A tryptophan, able to offer a binder its broad aromatic face, stood out among the polar and charged loop residues at this site on AmpD, the 1,6-anhydro-N-acetylmuramyl-L-alanine amidase. The binder was a nanobody, and each mutant was built on and compared with the incumbent, the best design so far. All structures and binding changes here were computed, and none was observed experimentally.

Target: MTINQHWLTHATRVISPNYDERPDPLDISLIVIHCISLPQSQFGTPYIDQLFCNTLNPDDDPYFKKIYQLTVSAHLLIKRDGNCIQYVPFDKRAWHAGKSTYQGRERCNDFSVGIELEGTETIAYTDAQYDQLKKVIDSLLTHYPKLSKQHITGHSDIAPDRKTDPGSSFDWHRIK

Starting nanobody: EVQLVESGGGLVQAGGSLRLSCVASGIFLFIEQRAWYRQPPGNERDWVATIRDDFERYADSVKGRFTVSRDNAKNTLYLQMNSLEPEDTATYYCWDVDEEIWGQGTLVTVSS

Backbone model:
Amino acid sequence: MTINQHWLTHATRVISPNYDERPDPLDISLIVIHCISLPQSQFGTPYIDQLFCNTLNPDDDPYFKKIYQLTVSAHLLIKRDGNCIQYVPFDKRAWHAGKSTYQGRERCNDFSVGIELEGTETIAYTDAQYDQLKKVIDSLLTHYPKLSKQHITGHSDIAPDRKTDPGSSFDWHRIK
Amino acid sequence: EVQLVESGGGLVQAGGSLRLSCVASGIFLFIEQRAWYRQPPGNERDWVATIRDDFERYADSVKGRFTVSRDNAKNTLYLQMNSLEPEDTATYYCWDVDEEIWGQGTLVTVSS
């Protein structure tokens, strides 16, 4: 799996409008792991793509009325079967971290790659997801010299008062 | 603490215009994404518009009539409302997406 013009060659491309310029496009130095399922605990749905592309219909689920207005994105989604979807090219700033701090540095969107795992914080992620995530991380580390295995963290670690993902169900040893 | 204060509401005839303001204040402000919501009498809050930097989104019911903007030097979010209709009658709320806080609201009444 390789990266061409900041897109993974094996990922399905679903272009999100929810991105802008990084302050320094050469400073891609953090990987942040998230989890997501829409509706909660349901998998294989089209709704994550719809959220990141501003097409989520608030009438499709009661929970969507709370979130359809959010202007958010991640770079990648890894679905339960290991299929990878890329929304934002890696040299652009996706809007995934919110108010955040990593080792004293604020605004983690500026310098990070956001990877969503389809899942919940309490249900184990699949072997297919871990296998794909490892391949993705290896490709990122090869292509972006400021990335390293020491700088892969969870959303909960950079926003501990606000976020809990990827949760206790994520096995960090599977990607070291 | 971060606080949001809306102003600029009032009574206006159909077809008229109003400009709402939302001033953010507090220590350690993080202001990336803010939104306008409205609550019509007897109904739930509905999303109106969101702004992040230069990126704007609007509910279908207000597209082409409402414009969201901001002045970062004043920590102020604006909602310019043109071609107002009686259905726009609501209490309008400012919401900070990242701090997850609401303002107290400002009432807009559009008479026919």

Numbering runs sequentially along each chain, without an antibody scheme.

## Mutant 1: positions 50 and 95

The first mutant had serine in place of Thr50 in CDR2 and methionine in place of the nanobody's own Trp95 in CDR3. Thr50 had grazed target Gln69 and Thr71, while that tryptophan had no steady contact.

Looking at this pair, the predicted binding verdict was neutral, and the starting design stayed. Ser50 brushed only Gln69, and Met95 remained uninvolved. Binder Arg57 gained a hydrogen bond to target Thr71 while binder Gln33 lost its bonding there, perhaps an even trade.

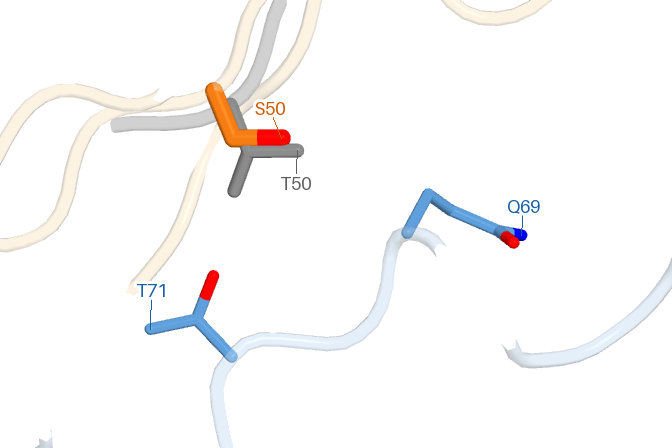
Serine (orange) in place of Thr50 (gray), with target Gln69 and Thr71 (blue). In every panel, a dashed line is a polar contact in that particular model; the description keeps to bonds found in a majority of the models.

## Mutant 2: positions 32 and 55

Next came asparagine in place of Glu32 in CDR1 and leucine in place of Phe55 in CDR2. Glu32 had formed a salt bridge with target Arg107, and Phe55 had rested against target Pro17, Thr71 and Trp95.

In this binder, the pair sharply reduced predicted binding. The nanobody could not be placed reliably, so there were no contacts to explain why.

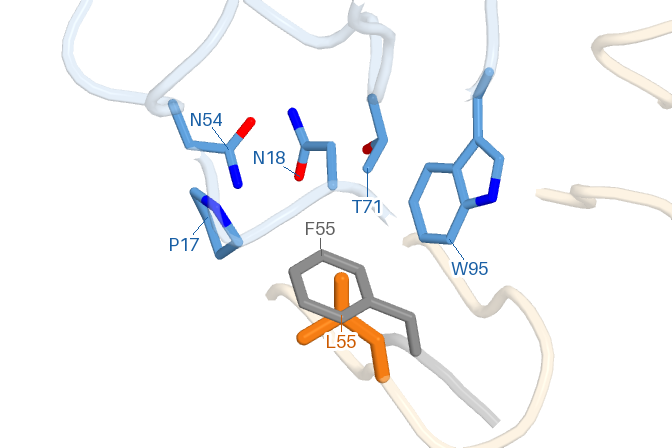
Leucine in place of Phe55, with target Pro17, Thr71 and Trp95.

## Mutant 3: positions 53 and 55

Tyrosine in place of Asp53 in CDR2 accompanied leucine in place of Phe55. Asp53 had paired with target Arg93 but also sat near the like-charged target Asp20. Phe55 had covered target Pro17, Thr71 and Trp95.

With these mutations, the binder was predicted to grip better, and it became the incumbent. Tyr53 lay against Asp20, Arg93 and Trp95, while Leu55 kept Thr71 and Trp95. Relief of charge repulsion may have outweighed the lost salt bridge, though neither mutation was tested alone.

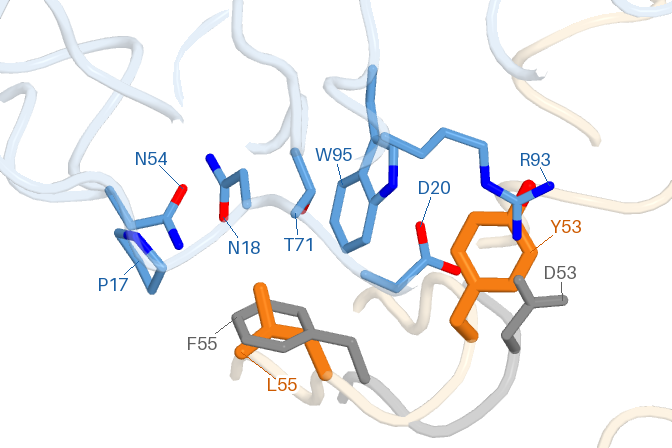
Tyrosine in place of Asp53 and leucine in place of Phe55, with target Asp20, Thr71, Arg93 and Trp95.

## Mutant 4: positions 29, 53 and 55

This mutant carried isoleucine in place of Leu29 in CDR1, phenylalanine in place of Tyr53 and glycine in place of Leu55. Leu29 had skimmed target Arg107, Tyr53 had met target Asp20, Arg93 and Trp95, and Leu55 had met target Thr71 and Trp95.

The computed verdict was strongly unfavorable, with no dependable binding mode. Glycine has no side chain to cover the target's tryptophan, making it a plausible but unproven culprit.

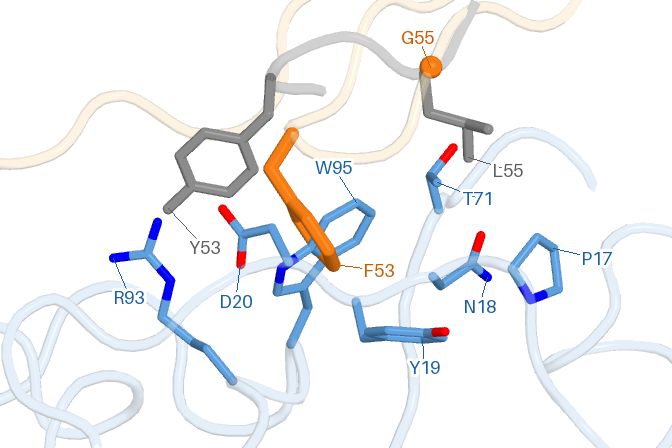
Phenylalanine in place of Tyr53 and glycine in place of Leu55, overlaid on the incumbent's pose near target Asp20, Thr71 and Trp95.

## Mutant 5: positions 32 and 53

Asparagine in place of Glu32 returned, now with glutamine in place of Tyr53. Glu32 still bridged to target Arg107, and Tyr53 touched target Asp20, Arg93 and Trp95.

The pair boosted predicted binding and was carried forward. Asn32 made no steady contact, but Gln53 hydrogen-bonded to Asp20 and stayed against Trp95. An amide can donate to a carboxylate, which probably suited this spot. Binder Phe30 left the target, binder Ile31 settled against Arg107, and binder Gln33 reached target Leu70 and the Gln69 backbone. Both mutations from mutant 2 now sat in the incumbent, so their effect evidently depended on context.

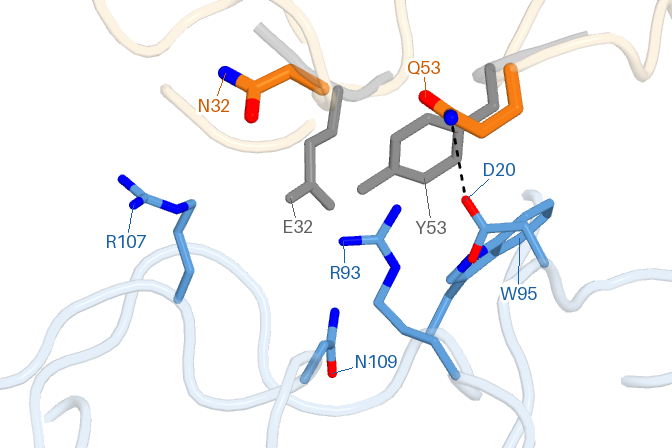
Asparagine in place of Glu32 and glutamine in place of Tyr53, with target Asp20, Trp95 and Arg107.

## Mutant 6: positions 52, 97 and 99

Here CDR2 received leucine in place of Arg52, and CDR3 received tyrosine in place of Val97 and aspartate in place of Glu99. Arg52 had hydrogen-bonded to the target's Thr71 backbone and leaned on its Trp95. Val97 had grazed target Leu70, and Glu99 had paired with target Lys99.

This binder was expected to grip far worse. The nanobody shifted, with Tyr97 brushing target Gly98 and Asp99 pairing with target Arg107. Leu52 still touched Trp95, but its side chain cannot hydrogen-bond, which may have removed an anchor.

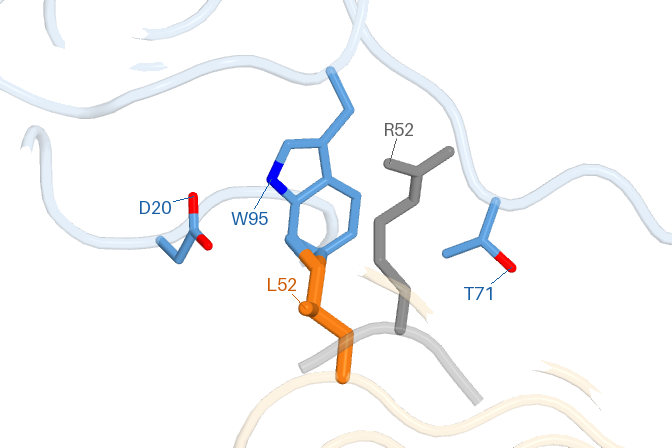
Leucine in place of Arg52, with target Asp20, Thr71 and Trp95.

## Mutant 7: positions 50 and 52

Serine in place of Thr50 was combined with histidine in place of Arg52. Thr50 had lightly touched target Gln69 and Thr71, while Arg52 held the Thr71 backbone and target Trp95.

Looking at these mutations, the predicted verdict was heavily unfavorable. Ser50 grazed Thr71, and His52 kept Trp95 but missed the backbone bond. Since serine had been tolerated in mutant 1, the shorter reach of histidine was the likelier cause.

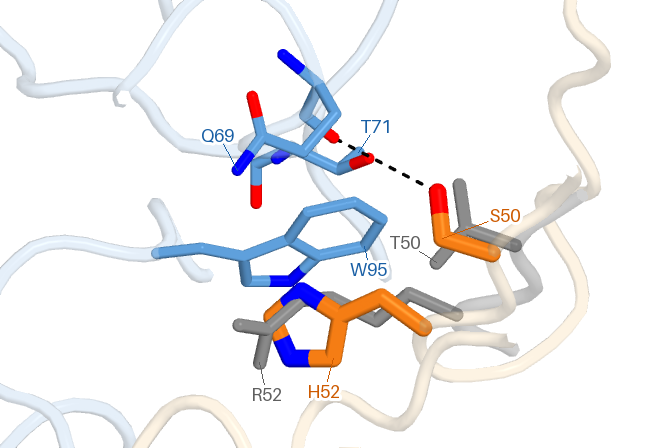
Serine in place of Thr50 and histidine in place of Arg52, with target Gln69, Thr71 and Trp95.

## Mutant 8: positions 52 and 97

Leucine in place of Arg52 and tyrosine in place of Val97 were retried with Glu99 intact. Arg52 had engaged target Thr71 and Trp95, and Val97 had just reached target Leu70.

In this binder, modelled binding fell steeply. The pose moved again, Leu52 kept only Trp95, and Tyr97 skimmed target Leu70 and Val72. The aspartate in mutant 6 was therefore not needed for a large loss.

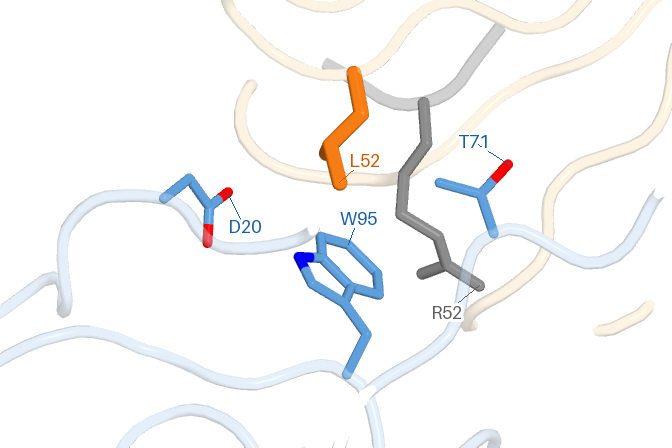
Leucine in place of Arg52, beside target Thr71 and Trp95.

## Mutant 9: positions 33 and 55

This mutant had methionine in place of Gln33 in CDR1 and methionine in place of Leu55. Gln33 had hydrogen-bonded to target Gln69 and Thr71 and touched Leu70, while Leu55 lay on target Thr71 and Trp95.

The predicted grip was much weaker, and no credible pose emerged. Methionine lacks glutamine's hydrogen-bonding amide, a possible reason, although position 55 could have contributed.

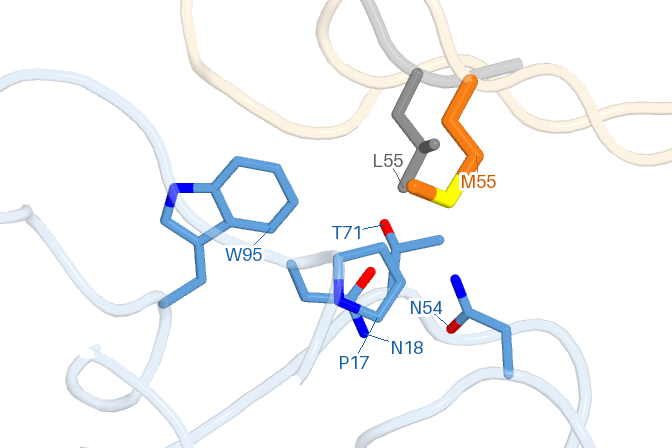
Methionine in place of Leu55, with target Pro17, Thr71 and Trp95.

## Mutant 10: positions 31 and 97

The mutations were phenylalanine in place of Ile31 in CDR1 and alanine in place of Val97. Ile31 had pressed against target Arg107, and Val97 had brushed target Leu70.

The computed verdict was very unfavorable. Phe31 only grazed target Arg93 and Arg107, Ala97 made no lasting contact, and binder Gln33 lost its bond to the target's Gln69 backbone. These modest changes did not fully explain so large a drop.

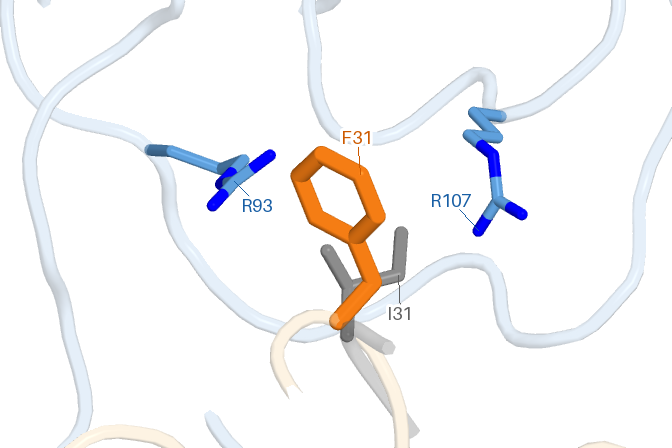
Phenylalanine in place of Ile31, with target Arg93 and Arg107.

## Mutant 11: positions 33, 52 and 57

Proline in place of Gln33 came with lysine in place of Arg52 and leucine in place of Arg57 in CDR2. All the original residues had hydrogen-bonded to target Thr71. Arg57 had also bonded to the backbone of target Tyr68, Gln69 and Leu70 and touched target Asn54.

Together, the mutations greatly reduced predicted binding and left the pose uncertain. Stripping so many donors from one target loop was the likely problem, with no single mutation isolated.

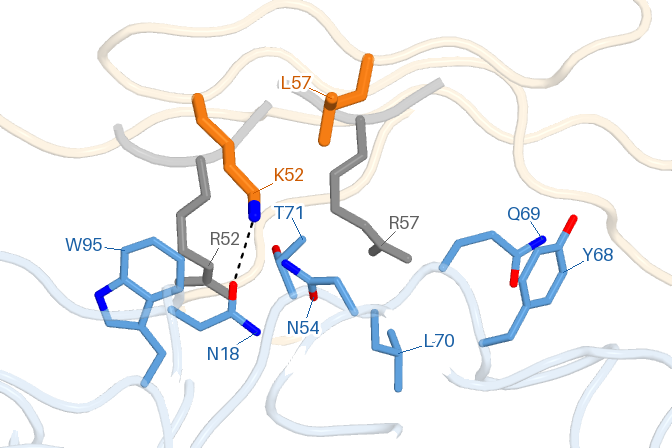
Lysine in place of Arg52 and leucine in place of Arg57, with target Tyr68, Gln69, Leu70, Thr71 and Trp95.

## Mutant 12: positions 53, 97 and 98

This one had asparagine in place of Gln53, phenylalanine in place of Val97 and tyrosine in place of Asp98. Gln53 had bonded to target Asp20 and touched target Trp95. The CDR3 pair had only skimmed target Leu70, Gly98 and Lys99.

With these mutations, the binder was predicted to grip worse. Asn53 kept its neighbors but lost the hydrogen bond, and Phe97 merely grazed Leu70. Tyr98 lay against target Gly98, Lys99 and Arg107, apparently too little to offset that loss and binder Gln33's lost backbone bonds.

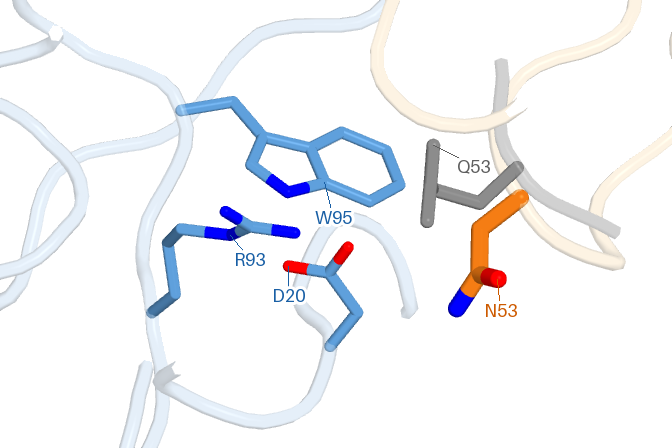
Asparagine in place of Gln53, with target Asp20, Arg93 and Trp95.

## Mutant 13: positions 52 and 97

Asparagine in place of Arg52 was paired with threonine in place of Val97. Arg52 had linked the target's Thr71 backbone and Trp95, while Val97 sat at the edge of target Leu70.

The predicted verdict was strongly unfavorable. The nanobody shifted, Thr97 had no steady partner, and Asn52 retained only Trp95. Polarity without arginine's length seemed insufficient to reach the backbone.

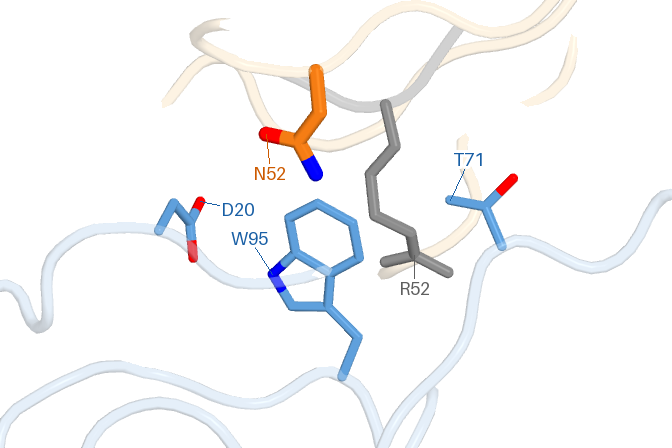
Asparagine in place of Arg52, with target Asp20, Thr71 and Trp95.

## Mutant 14: positions 55, 57 and 99

Next were histidine in place of Leu55, lysine in place of Arg57 and glycine in place of Glu99. Leu55 had touched target Thr71 and Trp95, Arg57 had bonded along target Tyr68 to Thr71, and Glu99 had paired with target Lys99.

In this binder, expected binding dropped sharply, and no trustworthy pose was found. Lysine keeps the charge but lacks arginine's fan of donors, which may have mattered alongside the other substitutions.

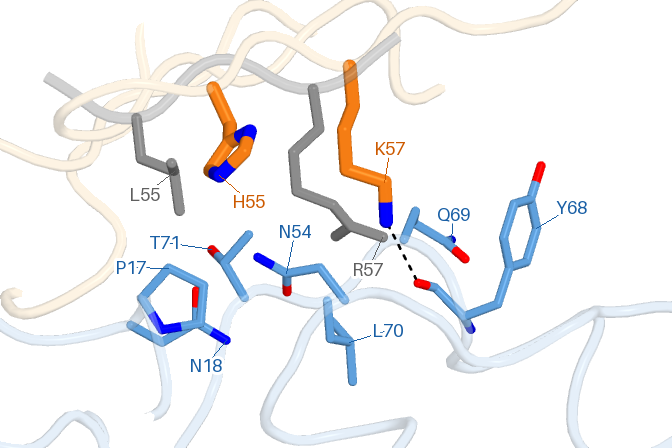
Histidine in place of Leu55 and lysine in place of Arg57, with target Tyr68, Gln69, Leu70 and Thr71.

## Mutant 15: positions 31, 55 and 99

This mutant combined tyrosine in place of Ile31, proline in place of Leu55 and aspartate in place of Glu99. The old residues had contacted target Arg107, Thr71 with Trp95, and Lys99, respectively.

The modelled grip was far worse, with no reliable placement. Proline may have distorted CDR2, but no contacts were available to check that.

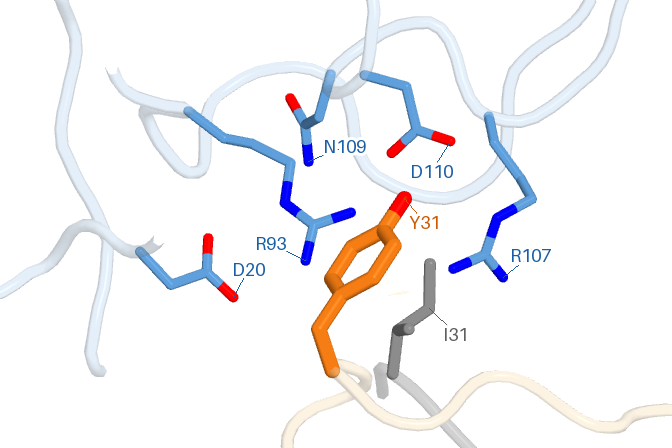
Tyrosine in place of Ile31, with target Arg93 and Arg107.

## Mutant 16: positions 33 and 50

Arginine in place of Gln33 joined tyrosine in place of Thr50. Gln33 had nestled along target Gln69 to Thr71, a stretch that Thr50 touched lightly.

Looking at this pair, the predicted verdict was deeply unfavorable, and the pose was unresolved. Two larger side chains may have crowded the same target loop.

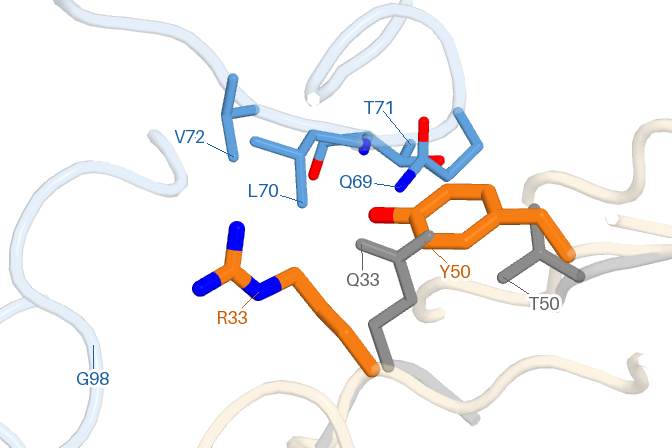
Arginine in place of Gln33 and tyrosine in place of Thr50, overlaid on the incumbent's pose near target Gln69, Leu70 and Thr71.

## Mutant 17: positions 29, 53 and 97

The mutations were threonine in place of Leu29, serine in place of Gln53 and tyrosine in place of Val97. Leu29 had no steady contact, Gln53 had bonded to target Asp20 and touched target Trp95, and Val97 had grazed target Leu70.

This combination boosted predicted binding and became the incumbent. Thr29 stayed uninvolved, Ser53 sat against Asp20, and Tyr97 hydrogen-bonded to the Leu70 backbone. Binder Gln33 turned to bond with Asp20, perhaps using room freed by serine, while binder Thr50 and Arg52 closed against target Thr71. Tyr97 had appeared in mutants 6 and 8 without its backbone bond, so it may have needed the pose held by Arg52.

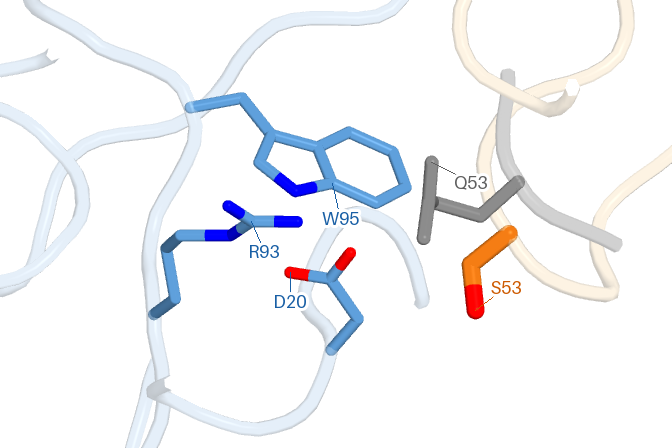
Serine in place of Gln53, with target Asp20, Arg93 and Trp95.

## The resulting design

Mutant 17 was the best overall, with a confidently modelled interface and far better predicted binding than the start. It carried the mutations to Thr29, Asn32, Ser53, Leu55 and Tyr97.

Final nanobody: EVQLVESGGGLVQAGGSLRLSCVASGIFTFINQRAWYRQPPGNERDWVATIRSDLERYADSVKGRFTVSRDNAKNTLYLQMNSLEPEDTATYYCWDYDEEIWGQGTLVTVSS

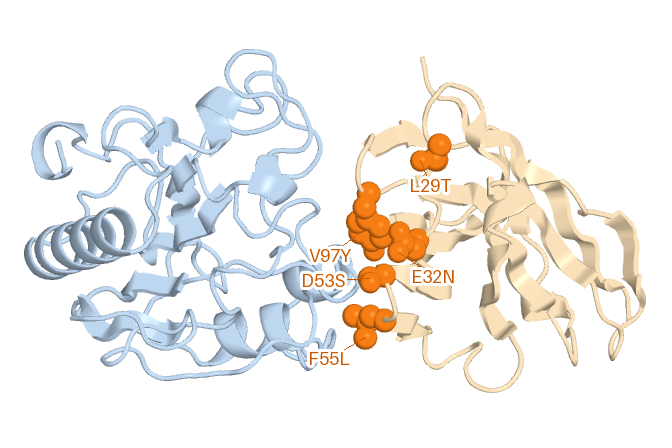
The final complex, with the target in pale blue, the nanobody in pale orange and side chains that differ from the start as orange spheres.

## What the target wants

The predictions favored hydrogen bonds to the target backbone from Tyr68 to Thr71, supplied by binder Arg52, Arg57 and Tyr97, with framework Tyr37 and Trp47 resting against that loop. Target Trp95 was covered by binder Arg52 and a hydrophobic leucine at 55. Near target Asp20, the favored arrangement was an uncharged residue at binder position 53 and a hydrogen-bond donor, first Gln53 and later Gln33. Acidic binder Glu99 and Glu100 complemented target Lys99 and Arg162, whereas the salt bridges to target Arg93 and Arg107 were dispensable.

The predictions disfavored every mutant that replaced binder Arg52, Arg57 or Gln33, as well as those with an aromatic at 31 or with glycine, proline, histidine or methionine at 55. All these mutations came in combinations, so the best-supported warning was the most repeated one: avoid losing the reach of binder Arg52 to the target's Thr71 backbone.